A minibinder for a charged helical face of a Halomonas DUF4142 protein

How does a small protein hold on to a surface where greasy side chains lie among charged ones? Nonpolar groups gain from being covered, while charges resist losing their water unless a partner replaces it. This is the problem posed by a largely helical site on the DUF4142 domain-containing protein from Halomonas. All structures here are computed, and each gain or loss in binding is a prediction rather than a measurement.

The target sequence, possibly one domain of the protein: MSLVAGAALASYDREAVQATLRALHQHQAELSALAEERLERDAVVELANTLERDHAVLDAWLVETDVDTPAADSHPPLGDRDAYVALQEREGDAFETAYLAYQENLLRAAIDYLERQRPEAVEELTEFDNHLRVTRESLRKNLALVESLR

The starting 83-residue binder: MRFGGSREDYQRLLEKLEEKAEREKDPEAEEVVEILQEIKENPREIDGDLFMKNPSKSSLLIVLFELARDDPELRKAVNDFLR

The predicted pose of the binder on its target:
């Protein structure tokens, strides 16, 4: 008789996912600080404000569980470090262009990451599963807004 | 995104949200109540593509999560409905 329990499980590491998401939301707060200083076009400022709010709301939801999981050490999480360093050096129109490209790539990476965390064999969704579903959909909407302004 | 909750779960969510909107006079809570009241017969079709009209481009889901943050009864209602 063979044991197949491990092969039948399509689960994710909740602590690792939470740490990654916490780091993503904190990175979005960093991006918001740059955006506040450097963006000029009203539509892109509105986008940056939306991203700041959405990620702060999602992060607060994660914190409200009794979890001592700190943000992951990667910085930027899921993002391109060289692109982030370059972004920090730009201003004006060049900053806006780089900012939108950076956000697009970051959001695509985060969405791809979350798609890999889907439990395929789970019959009952937990509150954390619901959070991941909402986060994934919110990131898709964030991405659509970014794409609409490029 | 489609919600899996029952009609009873939807009604409970709406009741808790109405109570919060009345208690706190929160314009965003009032707007969410108006949106949900307009979707009366097909609660499972509340789509995550619904956006708040003002002041932000945040989705309905983000605002529901924000309103539920410090309201345990609303939080339970949101999570029950999402299932």
């Amino acid at each position: 008789m063979s044991l197949v329990a491990g092969a039948a499980l399509a689960s994710y590491d909740r602590e690792a996912v939470q740490a990654t998401l916490r780091a993503l939301h904190q990175h979005q707060a960093e991006l918001s600080a740059l955006a506040e200083e450097r963006l000029e076009r009203d539509a892109v400022v509105e986008l940056a404000n939306t991203l700041e709010r959405d990620h702060a709301v999602l992060d607060a939801w994660l914190v409200e569980t009794d979890v001592d999981t700190p943000a992951a050490d990667s910085h930027p999480p899921l993002g391109d470090r060289d692109a982030y360093v370059a972004l920090q050096e730009r201003e004006g129109d060049a900053f806006e262009t780089a900012y939108l490209a950076y956000q697009e790539n970051l959001l695509r990476a985060a969405i791809d990451y979350l798609e890999r965390q889907r439990p395929e064999a789970v019959e009952e969704l937990t509150e954390f599963d619901n959070h991941l579903r909402v986060t994934r959909e919110s990131l898709r909407k964030n991405l659509a807004l970014v794409e609409s302004l490029r | 995104m489609r919600f899996g909750g029952s009609r009873e779960d939807y009604q409970r969510l709406l009741e808790k949200l109405e109570e919060k909107a009345e208690r706190e006079k929160d314009p965003e809570a009032e707007e969410v109540v108006e949106i949900l009241q307009e979707i009366k017969e097909n609660p499972r079709e509340i789509d995550g593509d619904l956006f708040m009209k003002n002041p932000s481009k945040s989705s309905l889901l983000i605002v529901l999560f924000e309103l539920a943050r410090d309201d345990p009864e609303l939080r339970k209602a949101v999570n029950d409905f999402l299932r």

The target offers nonpolar Val57, Leu58, Trp61 and Val134, flanked by charged residues including Arg53, Glu64, Glu127, Arg133, Glu137 and Lys141. The binder meets them mainly with its third, fourth and fifth helices. Each step mutates the parent sequence, meaning the best design so far, and is judged against it.

What happens with p.Ser56Arg in the fourth helix and p.Arg83Lys at the binder's tail? The modelled interaction gets weaker. Binder Ser56 hydrogen-bonds to target Arg53, whereas arginine finds no steady partner, perhaps because like charges repel. At the tail, a salt bridge to target Glu124 gives way to a glancing contact with Asn130. Either loss could be responsible, and neither mutation is kept.

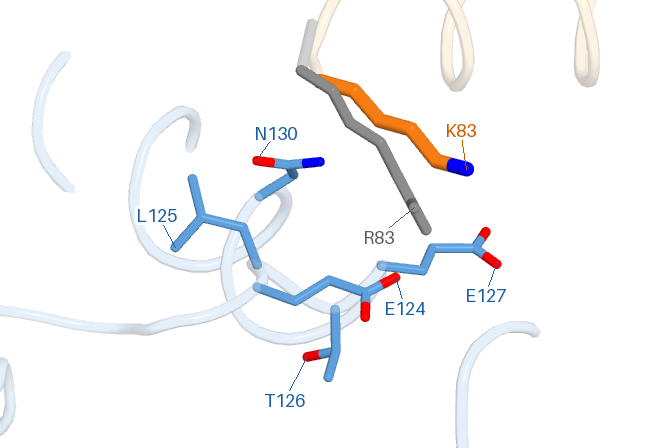
The binder's p.Arg83Lys near target Glu124 and Asn130, with the old side chain gray, the new one orange and target residues blue. Dashes in these pictures mark polar contacts in a single prediction; some don't hold up in repeat predictions, and the text doesn't count them.

What does p.Ser58Val do in the fourth helix? It is predicted to boost binding. Serine hydrogen-bonds to target Asp54, while valine rests against target Glu137, Ser138 and Lys141. Glutamate and lysine have hydrocarbon stems beneath their charges, and covering these plausibly suits a small nonpolar group. Binder Asp49 also gains a salt bridge to target Arg133, and binder Met52 settles against Arg133 and Glu137 as the binder's N-terminus lets go of them. Val58 enters the parent sequence.

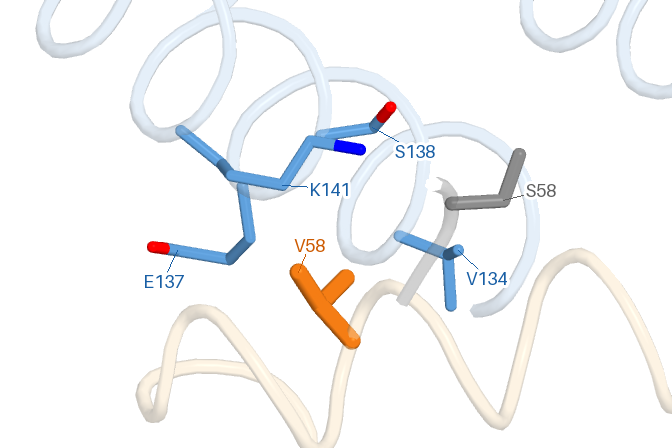
The binder's p.Ser58Val beside target Glu137, Ser138 and Lys141, with the old binder laid onto the new pose.

How about p.Met52Leu in the third helix, with p.Arg69Gln in the loop after the fourth? The modelled interaction gets stronger. Leucine keeps methionine's contacts with target Arg133 and Glu137 and adds Val134, a natural partner for a branched hydrocarbon. Glutamine trades a salt bridge with target Glu64 for packing against Ala60, and the backbone of binder Asp70 now hydrogen-bonds to Glu64. The credit cannot be divided, and both mutations are carried forward.

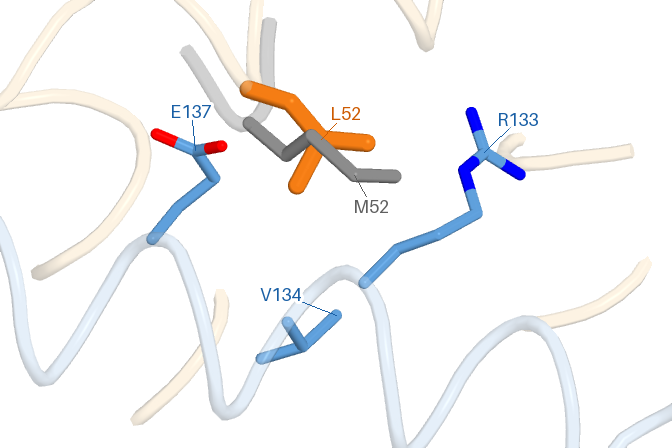
The binder's p.Met52Leu against target Arg133, Val134 and Glu137.

What follows from adding a hydroxyl in the fourth helix, with p.Phe65Tyr? Predicted binding diminishes. In the parent sequence, phenylalanine lies against target Trp61, and tyrosine touches Leu58 and Val134 as well. More contact need not help: a hydroxyl may be costly to bury among nonpolar neighbours. The backbone bond from binder Asp70 also disappears. Phe65 stays.

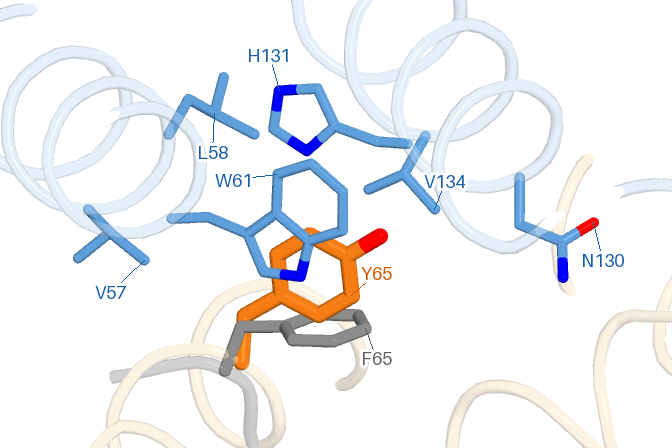
The binder's p.Phe65Tyr among target Leu58, Trp61 and Val134.

And p.Ala68Val, a turn further along the helix? The modelled interaction gets much weaker. Alanine only grazes target Glu64, and valine makes no lasting target contact. Elsewhere, binder Leu52 leaves target Glu137 and binder Arg75 loses its bridge to target Glu127. Valine branches close to the backbone and suits helices less well, so it may disturb the binder's own shape. Alanine is retained.

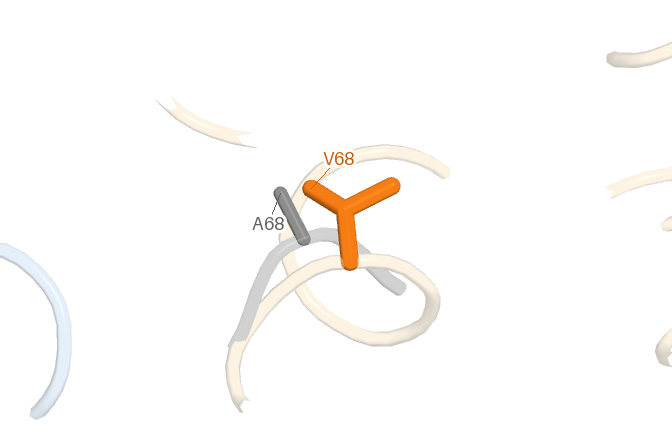
The binder's p.Ala68Val, with no target residue close enough to be drawn.

What does reversing a charge in the second helix do, with p.Glu28Lys? Predicted binding is essentially unchanged. Glutamate forms a salt bridge with target Arg53, and lysine has no steady partner. The bridge seems dispensable, perhaps because water solvates both charges about as well. The parent sequence keeps Glu28.

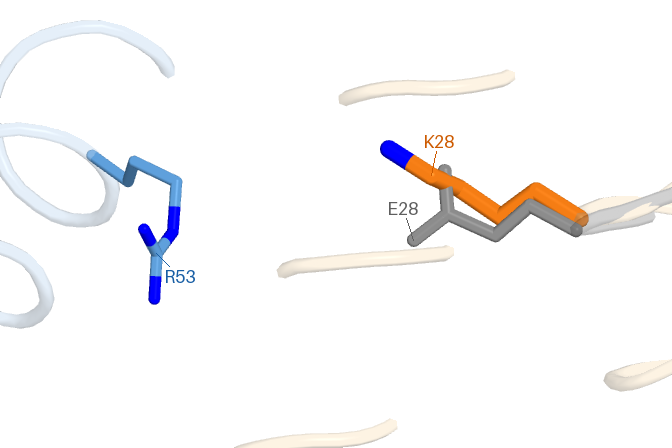
The binder's p.Glu28Lys near target Arg53.

How does a different ring fare, with p.Phe65His? It is predicted to diminish binding sharply. Histidine loses phenylalanine's hold on target Trp61, the binder shifts its pose, and binder Ile62 leaves target Asp54. A smaller, more polar ring apparently cannot anchor this nonpolar patch, and the mutation is dropped.

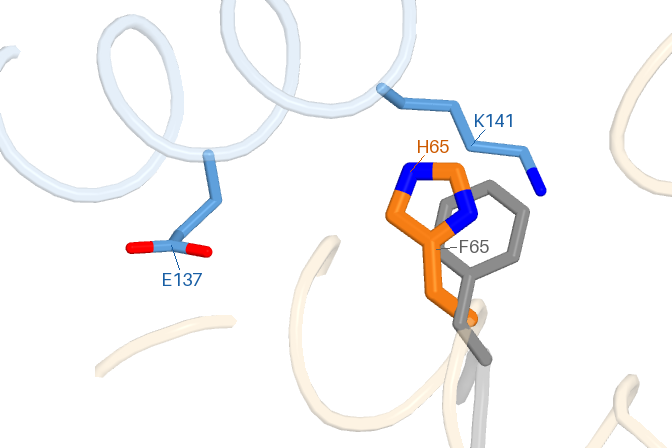
The binder's p.Phe65His with target Glu137 and Lys141, the old binder laid onto the new pose.

What comes of p.Leu82Arg and p.Arg83Ile at the end of the fifth helix? The modelled interaction gets far weaker. In the parent sequence, binder Leu82 packs against target Asn130 and hydrogen-bonds through its backbone to Arg133, while binder Arg83 touches target Leu125 and bonds to its backbone. The mutant cannot be placed reliably, so its contacts are unknown. A new positive charge near target Arg133 is one possible cause, but the mutations are not separated. Both are discarded.

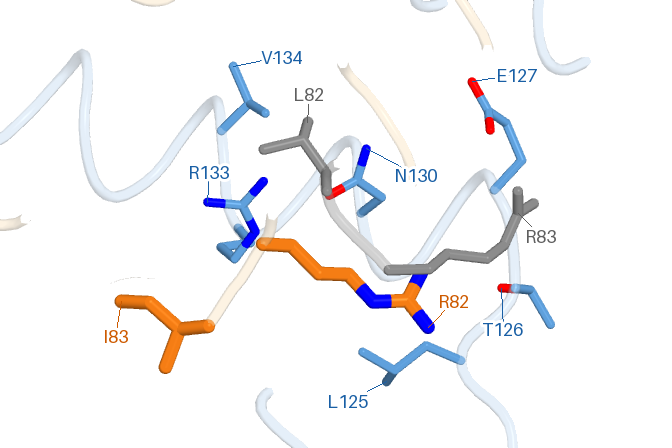
The binder's p.Leu82Arg and p.Arg83Ile near target Leu125, Asn130 and Arg133.

What about p.Gly5Glu in the first helix, together with p.Gln69Arg? Predicted binding falls. Binder position 5 has no steady target contact before or after. The restored arginine packs against target Glu64 instead of Ala60, without recovering its salt bridge, and hydrogen bonds from binder Asp70 to target Glu64 and binder Asn79 to target Glu127 are lost. Neither mutation can be singled out, and the parent sequence stands.

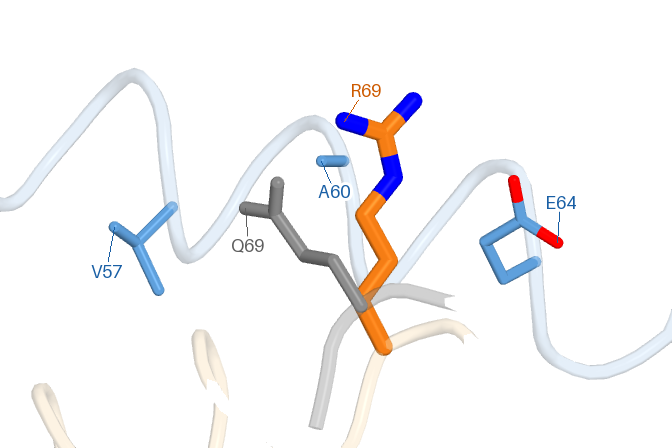
The binder's p.Gln69Arg beside target Ala60 and Glu64.

What is the effect of p.Glu66Lys in the fourth helix with p.Arg83Thr at the tail? The modelled interaction holds about level. Lysine gives up glutamate's salt bridge to target Arg53 but still packs against Val57. Threonine exchanges the contacts with target Leu125 for a hydrogen bond to Asn130. Both positions look tolerant, although opposing effects could cancel. Neither change is adopted.

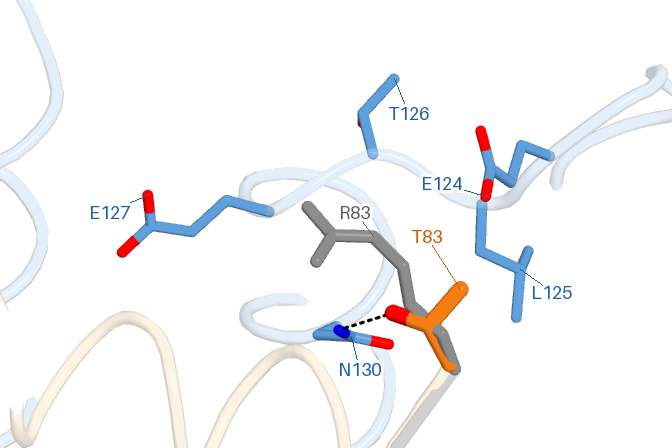
The binder's p.Arg83Thr near target Leu125 and Asn130.

What does a flexible side chain do, with p.Phe65Met? The modelled interaction weakens. Methionine still touches target Trp61 and also reaches Val134, but binder Asp70 and Asn79 lose hydrogen bonds to target Glu64 and Asn130, respectively. Being nonpolar seems insufficient, and a rigid, flat ring may fit better. Phenylalanine remains.

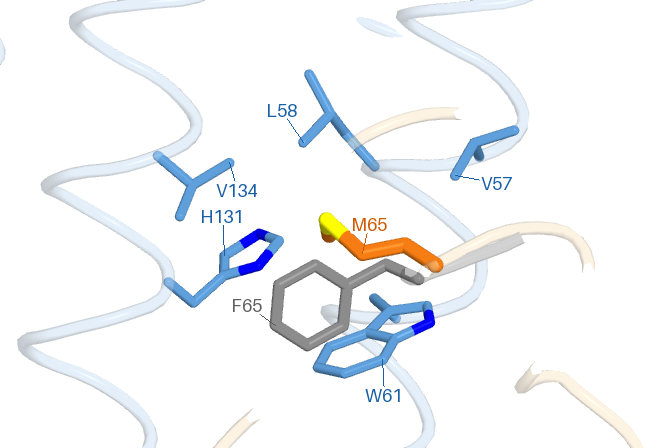
The binder's p.Phe65Met among target Leu58, Trp61 and Val134.

And a larger ring, with p.Phe65Trp? This is predicted to diminish binding too. Tryptophan lies against target Trp61 as phenylalanine does, so its bulk earns no new partner, and the Asp70 backbone bond is again lost from the binder. The contacts explain little, though the alternatives together suggest a preference for phenylalanine's size and wholly nonpolar ring. It is kept.

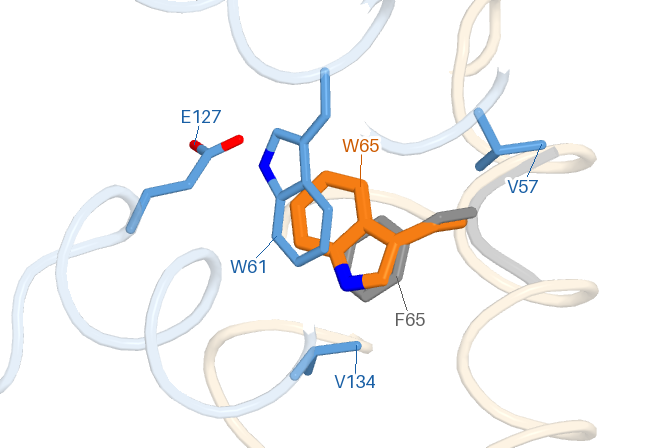
The binder's p.Phe65Trp beside target Trp61 and Val134.

How does p.Arg75His play out in the fifth helix? Predicted binding stays much the same. Arginine bridges target Glu64 and Glu127, whereas histidine hydrogen-bonds to Glu127 and Trp61 and packs against the latter, which may compensate. Binder Asp70 loses its backbone bond here as well, so that loss alone need not be costly. Arg75 stays in the parent sequence.

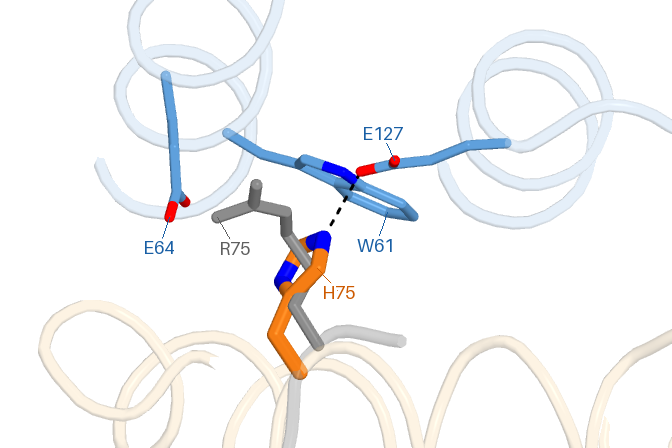
The binder's p.Arg75His among target Trp61, Glu64 and Glu127.

What does p.Gln69Tyr bring to the loop? The modelled interaction gets weaker. Tyrosine, like glutamine, packs against target Ala60, and neighbouring binder Asp70 parts from target Glu64. The ring finds no additional partner, but the contacts give no clear reason for the decline. Glutamine is retained.

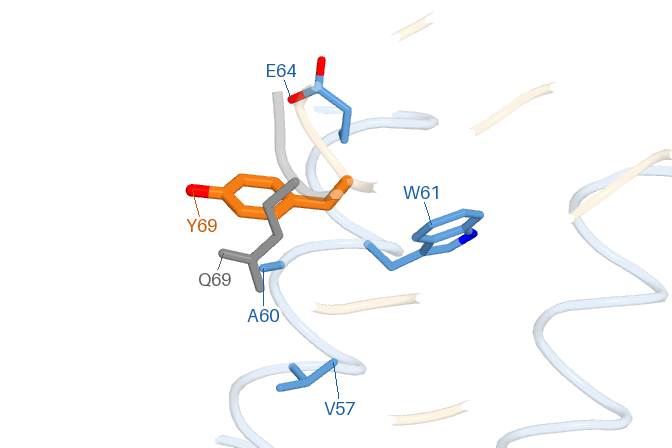
The binder's p.Gln69Tyr near target Ala60 and Glu64.

What happens with one positive residue exchanged for another, p.Arg75Lys? Binding is predicted to diminish. Lysine keeps the salt bridge to target Glu64 but misses Glu127, which also loses its bond from binder Asn79. Since arginine and histidine both reach Glu127, that contact may matter more than charge alone. Lysine is not taken up.

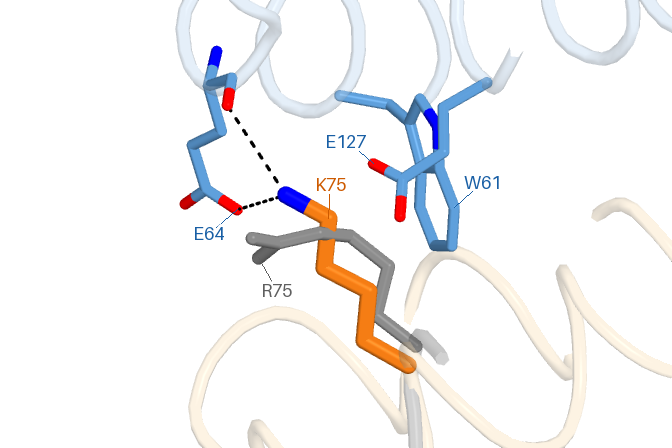
The binder's p.Arg75Lys with target Glu64 and Glu127.

How do p.Ser59Tyr in the fourth helix and p.Gln69Val in the loop fare together? The modelled interaction gets much weaker. Tyrosine packs against target Lys141, which serine only brushes, and valine touches target Glu64 as well as Ala60. Binder Phe65 and Ala68 gain packing too, while binder Asp70 loses its backbone bond. These contacts do not account for so large a drop, and neither mutation is kept.

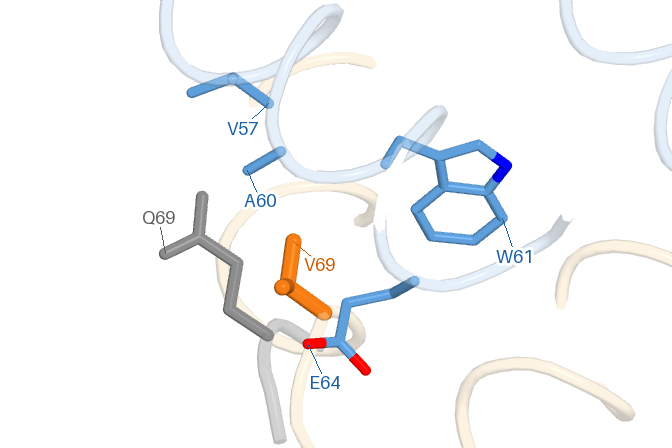
The binder's p.Gln69Val beside target Ala60 and Glu64.

What results from combining p.Glu28Lys with p.Gln69Arg? Predicted binding is about unchanged. The bridge from binder position 28 to target Arg53 goes, and arginine packs against target Ala60 just as glutamine does. Because p.Glu28Lys alone makes little difference, arginine at binder position 69 appears tolerable, which cautions against blaming it for the decline alongside p.Gly5Glu. The parent sequence is left as it is.

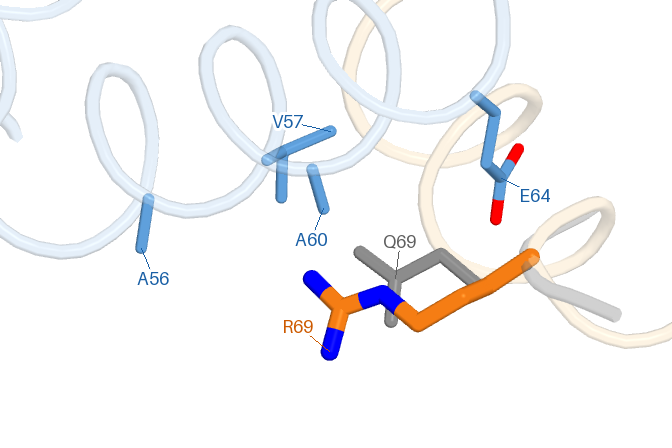
The binder's p.Gln69Arg near target Val57, Ala60 and Glu64.

The best design overall thus carries p.Met52Leu, p.Ser58Val and p.Arg69Gln. Its interface is modelled with confidence, and its predicted binding is far better than that of the starting design.

Its sequence: MRFGGSREDYQRLLEKLEEKAEREKDPEAEEVVEILQEIKENPREIDGDLFLKNPSKVSLLIVLFELAQDDPELRKAVNDFLR

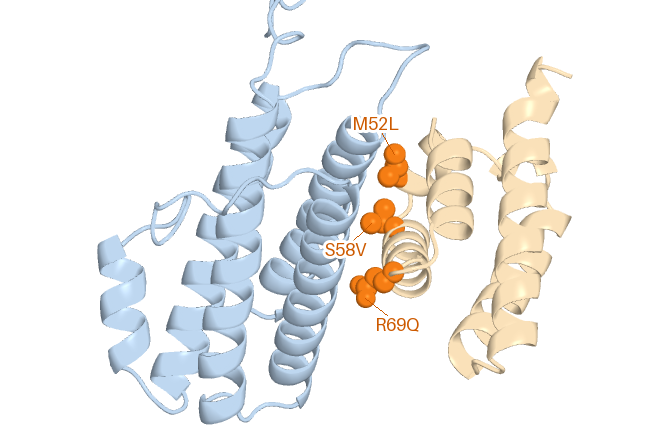
The final complex, with the target pale blue, the binder pale orange and side chains that differ from the start as orange spheres.

So what does this target want from a binder? The predictions favor nonpolar side chains of well-matched size: valine at binder position 58 against target Glu137, Ser138 and Lys141, and phenylalanine at 65 against target Trp61. Leucine at 52 covers target Val134, although its benefit is seen only together with Gln69. Binder Ile62, never varied, rests on target Val57 and Leu58, and binder Leu82 on target Asn130.

Among polar contacts, the predictions favor arginine or histidine at binder position 75 to reach target Glu127, and glutamine or arginine at 69. Binder Asp49 and Asn79 supply further polar links that go untested, while the salt bridges to target Arg53 each look dispensable. The changes to avoid are tyrosine, histidine, methionine or tryptophan at binder position 65, valine at 68, tyrosine at 69 and lysine at 75, along with the pairs Arg82 with Ile83 and Tyr59 with Val69. In these models, a close fit appears to matter more than simply touching more of the target.